User: How does this antibody Fv sit on its target, a bacterial Cro/C1-type HTH DNA-binding domain-containing protein?

Target: MNKLKLKSFMVLNCDTLETLSKALGITTVTLCYKMNEYKGSEFKQSEIASIKERYNLTPKEIEEIFFN

Starting design: VH: QVQLQQSGPELVRPGVSVKISCKGSGYTFTKHYMHWVKQSHAESLEWIGVIDAEDGETNYNQKFKDKATMTVDISSSTAYLELARLTSEDSAIYYCARSRRRRQPMLYWGQGTLVTVSS VL: DIVMTQTPKFLLVSAGDKVTITCKASQSADEDVTWYQQKPGQSPKLLIYYADFQRAGVPDRFTGSGYGTDFTFTISTVQAEDLAVYFCQQFYSDVATFGGGTKVEIK

Co-folded model of the target and the binder:
């Protein structure tokens, strides 16, 4: 996943690790692990869908963040 | 822009092997997975397997375990599929396709390589 | 292996018709299903992934839905350029499997 692109959308939407992790129903530590791909950590489909809705992401933005 | 460029058509005799290639460009080759897919007919797609471009670790469809060998060459950003002891049943179009993780969508596909096994 | 049973095998439709294609998985694939379009002479093109995520650049008339074992792909208003074979594919298990395909022809 592209950490810098996700962080840019967090800034644009006034999110921190704390507020985004709460919206996803995960801990800030878990969010940090997924963003850094620590030990193969990755976002679940439901978490990607929530981020899509929260930031109103286009299909291109989803692919650039999570699947490129 | 992500591109997967496959080698050209192969016309081969029964009993020999063929090795086809898939060169990845526009991305970091070692951070992705390469899949191979066989198309025997217009309505028949079969997954051959996947290889981790970083360490060469493979996961094969059991159907193809004794037929296909997948390898990578990191220095040339190229994945290879070798097909052994060819028969007419191996005549097909073979595609490479890239995913970010082993069990994630294959968003990018090569153009296909036609393999024809002649008598 | 998860068997993907795709129906129908063939559709002959008129431009403007709604096309519906289904895939049934032999066991749960959660949401880990993709839909491909393959036009004559071309490689497969991924249109839908994770059952209902639309690929970038894919027209809005193409949608997908489903979870578990039952998956649906829809073309809301089919156009002449949609003549193709359509495939579902699961990537939930370690061995990816494809449906048998649906050939869509336009009158």
């Amino acid at each position: 996943m592209n950490k810098l692109k996700l962080k840019s959308f967090m800034v644009l939407n006034c999110d921190t690790l704390e507020t985004l992790s709460k919206a996803l129903g995960i801990t800030t530590v878990t969010l940090c692990y997924k963003m850094n791909e620590y030990k193969g950590s990755e976002f679940k489909q439901s978490e990607i869908a929530s981020i899509k809705e929260r930031y109103n992401l286009t299909p291109k933005e989803i692919e650039e963040i999570f699947f490129n | 822009q992500v591109q997967l460029q496959q080698s050209g058509p192969e016309l081969v005799r029964p009993g020999v092997s063929v090795k086809i290639s898939c060169k990845g460009s526009g991305y970091t080759f070692t951070k992705h997975y390469m899949h191979w897919v066989k198309q025997s007919h217009a309505e028949s797609l079969e997954w051959i397997g996947v290889i981790d471009a970083e360490d060469g670790e493979t996961n094969y469809n059991q159907k193809f375990k004794d037929k296909a060998t997948m390898t990578v060459d990191i220095s040339s950003s190229t994945a290879y599929l070798e097909l052994a002891r060819l028969t007419s049943e191996d005549s097909a179009i073979y595609y490479c396709a890239r995913s970010r993780r082993r069990r994630q969508p294959m968003l990018y596909w090569g153009q296909g390589t036609l393999v024809t096994v002649s008598s | 292996d998860i068997v993907m049973t795709q129906t129908p095998k063939f559709l002959l439709v008129s431009a403007g018709d709604k096309v519906t294609i289904t895939c049934k998985a032999s066991q749960s694939a959660d949401e880990d299903v993709t839909w491909y379009q393959q036009k004559p002479g071309q490689s497969p093109k991924l249109l839908i992934y994770y059952a209902d995520f639309q690929r970038a650049g894919v027209p809005d008339r193409f949608t997908g839905s489903g979870y578990g074992t039952d998956f649906t792909f829809t073309i809301s208003t089919v156009q002449a350029e949609d003549l193709a074979v359509y495939f579902c594919q699961q990537f939930y298990s370690d061995v990816a499997t494809f449906g048998g395909g649906t050939k869509v022809e336009i009158k």

Reply: All structures and binding effects here come from computation, not experiment. Antibody residues are marked HC (heavy chain) or LC (light chain) and numbered sequentially along each chain; unmarked residues are the target's.

HC Gln104, Pro105 and Leu107, in CDR-H3, surround the target's Phe67 together with LC Tyr49 and Tyr50. HC Arg100 and Arg101 form salt bridges with Glu37. In CDR-L2, LC Phe53 lies against the helical residues Gln45, Ile48, Ala49 and Ile62.

User: What does HC p.Arg101Gly + p.Leu107Phe do?

Reply: Predicted affinity rises, and this mutant becomes the baseline. HC Gly101 gives up the arginine's bonds to Glu37 and the Gly40 backbone, while HC Phe107 keeps the leucine's contact with Phe67 and adds Glu63. The HC Arg102 backbone gains a hydrogen bond to Glu42, though the HC Gln104–Glu42 and LC Arg55–Glu63 bonds disappear. Loop flexibility or broader aromatic packing could be responsible.

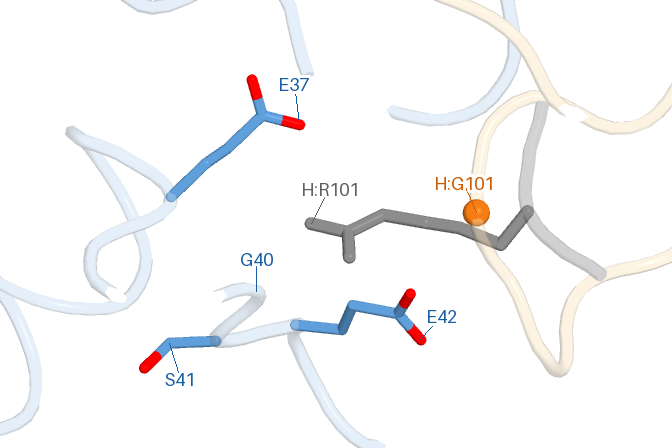
HC p.Arg101Gly near Glu37, Gly40 and Glu42, with the old side chain gray, the new orange and target residues blue. Throughout, dashed lines are the polar contacts of just the one model drawn; the description keeps to bonds found in a majority of the models.

User: And LC p.Tyr50Phe + p.Phe53Trp?

Reply: This scores above the baseline, so both mutations carry forward. LC Phe50 retains Gln45, Ile48 and Phe67 without the hydroxyl. Where LC Phe53 now meets only Ala49 and Ile62, tryptophan also reaches Ile48 and Lys52. Its larger ring plausibly covers this mostly nonpolar patch better, though neither mutation is tested alone.

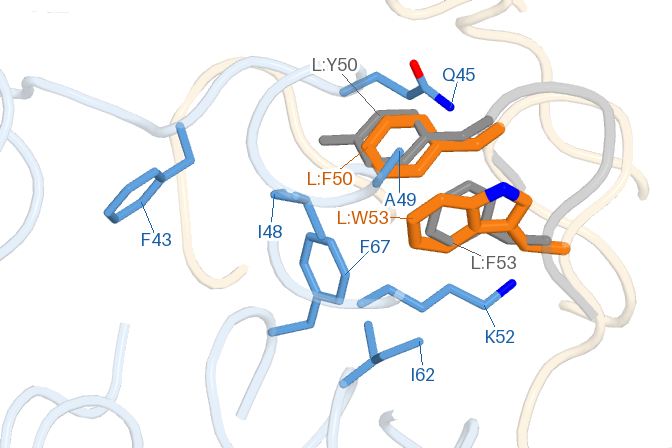
LC p.Tyr50Phe + p.Phe53Trp beside Gln45, Ile48, Ala49, Lys52, Ile62 and Phe67.

User: What about HC p.Tyr33Trp + p.Pro105Asn?

Reply: Predicted affinity holds level, and the baseline stays. HC position 33, in CDR-H1, has no lasting target contact with either ring. HC Asn105 only grazes Phe67, suggesting that the proline's closer contact is dispensable.

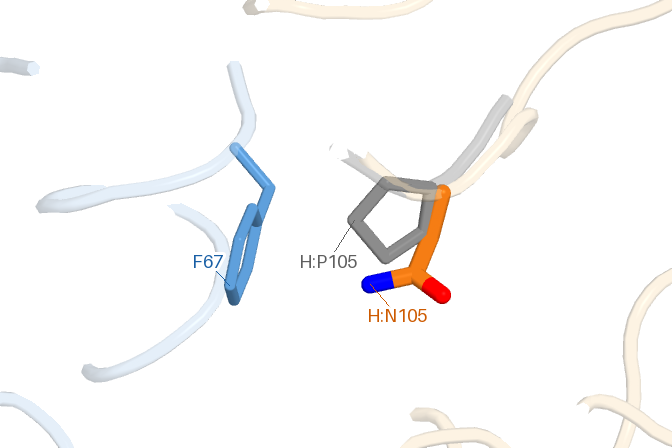
HC p.Pro105Asn next to Phe67.

User: How does HC p.Gly101Asn + p.Phe107Tyr fare?

Reply: It is less likely to bind, by the model. HC Asn101 rests against Glu42, which glycine only brushes, and HC Tyr107 keeps Glu63 and Phe67, but LC Phe50 loses Ile48. Either added polar group might be poorly accommodated.

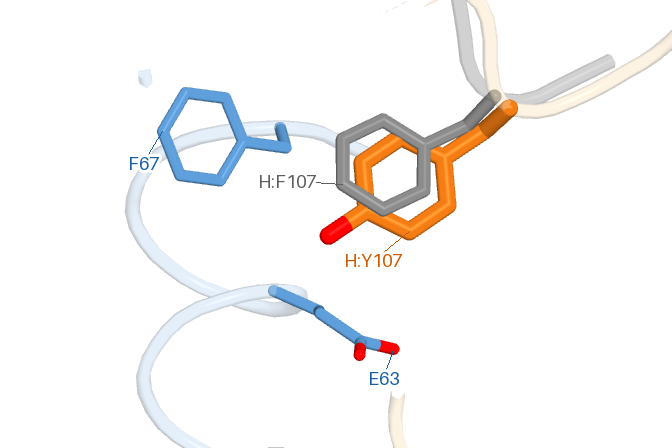
HC p.Phe107Tyr with Glu63 and Phe67.

User: What happens with HC p.Gln104Tyr?

Reply: Predicted affinity rises, making this the baseline. Tyrosine keeps the glutamine's contacts with Glu42 and Phe67, adds Ile48 and hydrogen-bonds to the Phe43 backbone. The site seems to suit a ring that covers nonpolar surface while offering a polar tip.

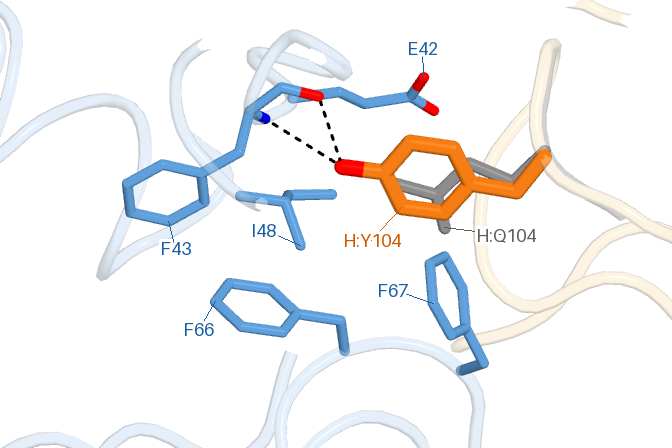
HC p.Gln104Tyr among Glu42, Phe43, Ile48 and Phe67.

User: And HC p.Arg102Ser + LC p.Asp32Asn?

Reply: The mutant scores about level with the baseline and is not kept. HC position 102 bonds to Glu42 through its backbone, which serine does equally well. LC position 32, in CDR-L1, skims Gln45 either way.

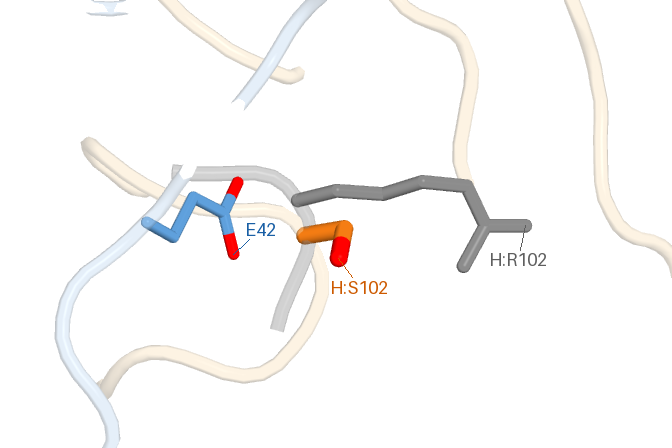
HC p.Arg102Ser beside Glu42.

User: What comes of HC p.Gly101Thr + p.Arg103Ile?

Reply: Predicted affinity falls. HC Thr101 moves against Glu42, HC Ile103 loses the arginine's faint contact there, and HC Tyr104 loses Glu42 too. The loop may seat less well, through either mutation.

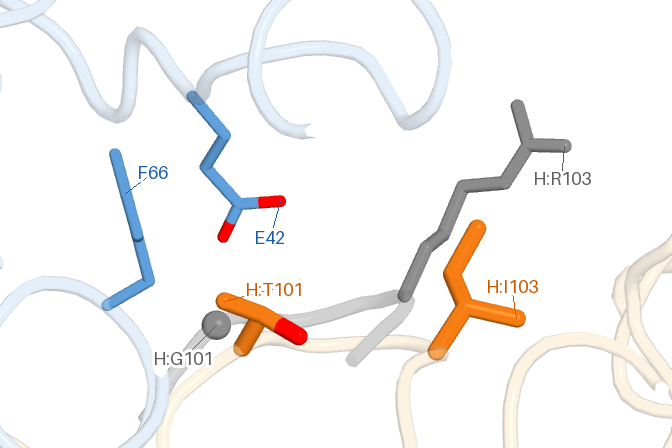
HC p.Gly101Thr + p.Arg103Ile near Glu42 and Phe66.

User: How about HC p.Arg100Leu?

Reply: It scores below the baseline. The arginine pairs with Glu37, lies along Phe66, Phe67 and Asn68, and hydrogen-bonds to the Asn68 backbone. Leucine, shorter and uncharged, meets only Met1 and Phe67, and HC Tyr104 loses Ile48. New salt bridges, from HC Lys31 to Glu37 and from HC Asp55 and Glu57 to Lys39, apparently fail to compensate.

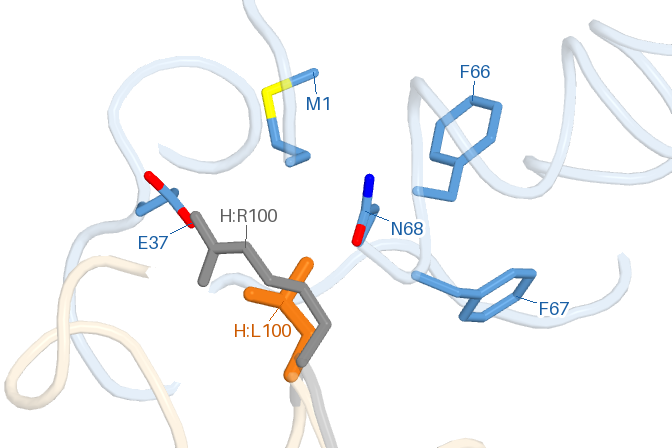
HC p.Arg100Leu with Met1, Glu37, Phe66, Phe67 and Asn68.

User: What does HC p.Gly101Tyr give?

Reply: By the model, binding becomes less likely. The new ring contacts Glu42, but HC Tyr104 loses that residue and HC Pro105 loses Phe67. The gain seems to come at its neighbors' expense.

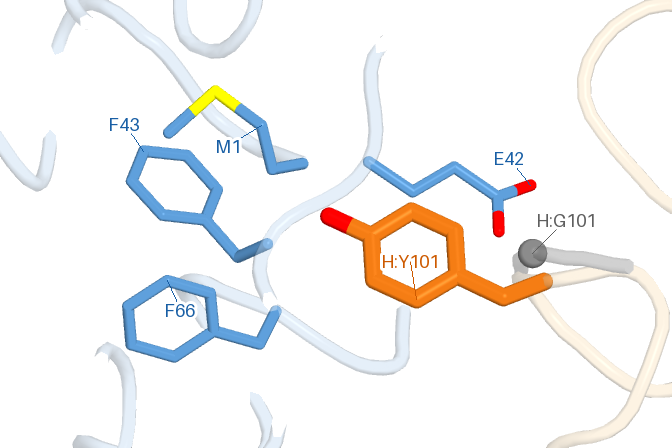
HC p.Gly101Tyr near Glu42, Phe43 and Phe66.

User: And LC p.Glu31His?

Reply: Predicted affinity is essentially unchanged, so the glutamate stays. Both side chains lie against Gln45, suggesting that this CDR-L1 contact needs no negative charge.

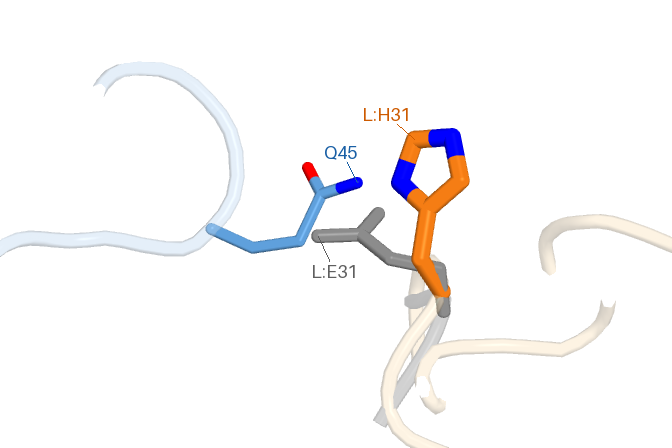
LC p.Glu31His next to Gln45.

User: What about HC p.Gly101Leu?

Reply: It scores on a par with the baseline, which keeps glycine. Leucine leans on Glu42, while HC Arg102 loses its backbone bond and HC Tyr104 loses Ile48. Salt bridges from HC Asp52, Asp55 and Glu57 to Lys39 may offset this. Size alone therefore does not explain HC position 101.

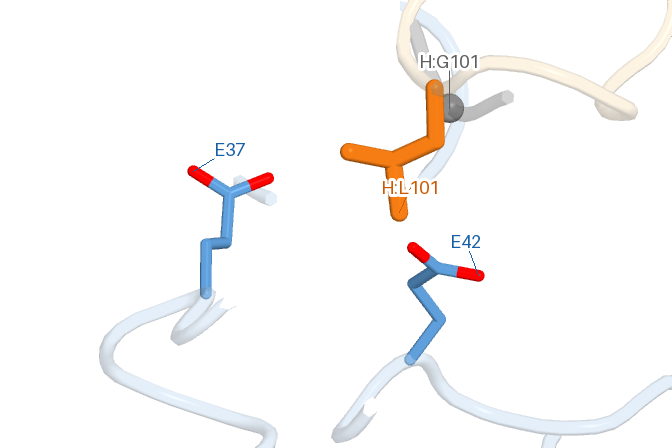
HC p.Gly101Leu near Glu37 and Glu42.

User: How does LC p.Asp32Pro + p.Phe50Leu compare?

Reply: Predicted affinity falls. LC Pro32 closes on Gln45, and LC Leu50 trades Phe67 for Ile48 and Ala49, both of which LC Trp53 loses. LC Ala56 also loses Lys60, although HC Arg103 gains bonds to Glu42. Losing aromatic contact with Phe67 may hurt, but the proline could too.

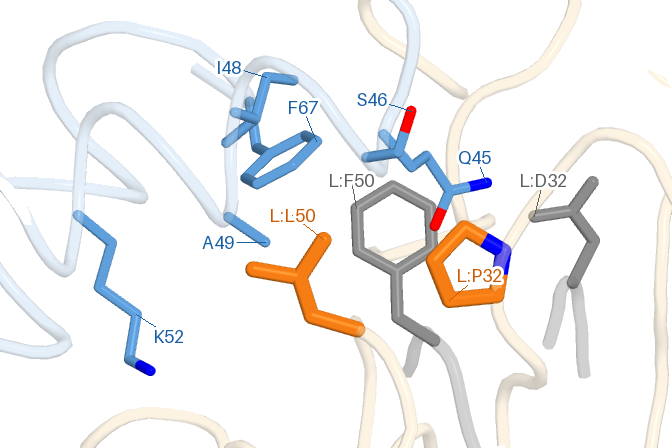
LC p.Asp32Pro + p.Phe50Leu with Gln45, Ile48, Ala49 and Phe67.

User: What happens with HC p.Tyr104Trp?

Reply: This scores far below the baseline. Tryptophan still meets Glu42, Ile48 and Phe67, but hydrogen-bonds to Glu42 instead of the Phe43 backbone, and HC Arg100 loses Phe66. Tyrosine's shape and hydroxyl position probably matter more than ring area.

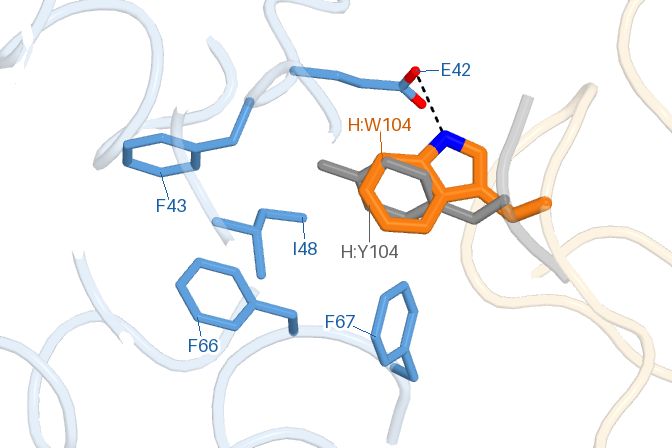
HC p.Tyr104Trp among Glu42, Phe43, Ile48, Phe66 and Phe67.

User: And HC p.Tyr104Trp + LC p.Arg55His?

Reply: Predicted affinity falls steeply. LC His55 hydrogen-bonds to Glu63, which the arginine now hardly reaches, and LC Tyr49 bonds there too. HC Trp104 touches Phe43 without the backbone bond, and HC Arg100 again loses Phe66. The tryptophan is the likely cause, given its effect alone.

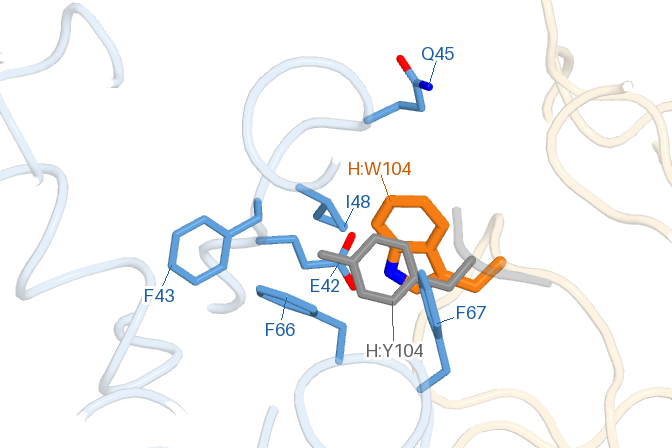
HC p.Tyr104Trp near Glu42, Phe43, Gln45, Ile48 and Phe67.

User: What does LC p.Ala56Val do?

Reply: The mutant is about as likely to bind, by the model, and alanine stays. Valine preserves the contacts with Pro59 and Lys60 and the backbone bond to Glu63. Its added contact with Glu63, and gains by HC Arg103 and Tyr104, bring no evident benefit.

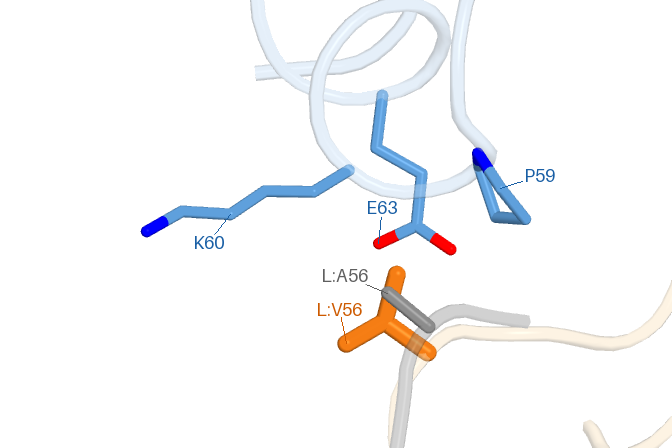
LC p.Ala56Val beside Pro59, Lys60 and Glu63.

User: How about HC p.Gly101Thr + LC p.Tyr49His?

Reply: It scores far below the baseline. HC Thr101 hydrogen-bonds to Glu42, but HC Arg102 loses its own bond there and HC Tyr104 loses Ile48. LC His49, a framework residue, still meets Phe67, though a smaller, more polar ring may cover it less well. Neither mutation is isolated.

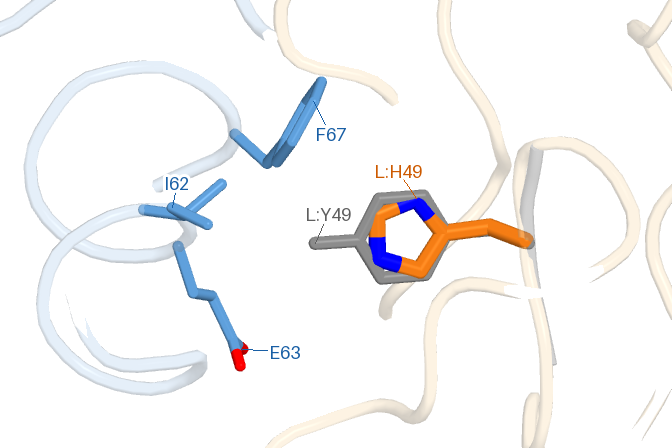
LC p.Tyr49His with Ile62, Glu63 and Phe67.

User: And HC p.Tyr104Arg + LC p.Trp53Phe?

Reply: Predicted affinity falls sharply. HC Arg104 keeps the Phe43 backbone bond and forms a salt bridge with Glu42, but loses Ile48. LC Phe53 gives up Ile48 and Lys52, while HC Arg100 loses Phe66 and HC Arg102 its Glu42 bond. The new charge pair apparently cannot offset these losses.

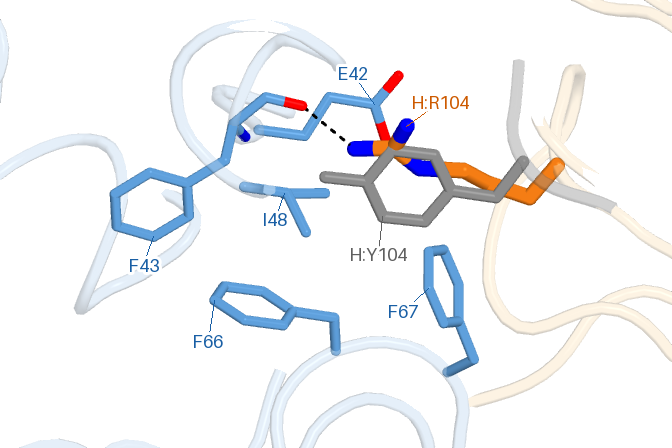
HC p.Tyr104Arg among Glu42, Phe43, Ile48, Phe66 and Phe67.

User: Which design comes out best overall?

Reply: The one carrying HC p.Arg101Gly + p.Gln104Tyr + p.Leu107Phe and LC p.Tyr50Phe + p.Phe53Trp. Its predicted affinity is far above the starting design's, and its interface is modelled with confidence.

Final design: VH: QVQLQQSGPELVRPGVSVKISCKGSGYTFTKHYMHWVKQSHAESLEWIGVIDAEDGETNYNQKFKDKATMTVDISSSTAYLELARLTSEDSAIYYCARSRGRRYPMFYWGQGTLVTVSS VL: DIVMTQTPKFLLVSAGDKVTITCKASQSADEDVTWYQQKPGQSPKLLIYFADWQRAGVPDRFTGSGYGTDFTFTISTVQAEDLAVYFCQQFYSDVATFGGGTKVEIK

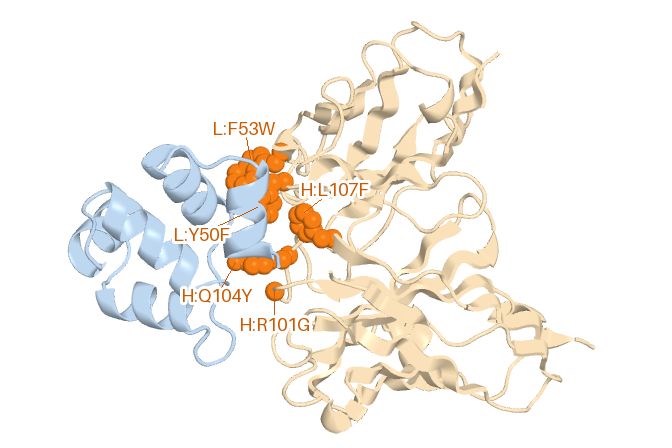
The final complex, with the target pale blue, the binder pale orange and side chains that differ from the start as orange spheres.

User: What does this target want from a binder?

Reply: The predictions favor aromatic cover around Phe67, here from HC Tyr104, HC Phe107, LC Tyr49 and LC Phe50, with LC Trp53 spanning Ile48, Ala49, Lys52 and Ile62. The clearest single-position preferences are HC Tyr104, combining nonpolar contact with a bond to the Phe43 backbone, and HC Arg100, whose long, charged side chain links Glu37 to the target's C-terminus. HC position 102 and LC position 56 supply backbone bonds and tolerate the small substitutions tried.

At HC position 101, the predictions favor glycine or leucine over tyrosine. They disfavor tryptophan at HC position 104, leucine at HC position 100, and mutants that gain polar bonds while loosening the packing around Ile48 and Phe67.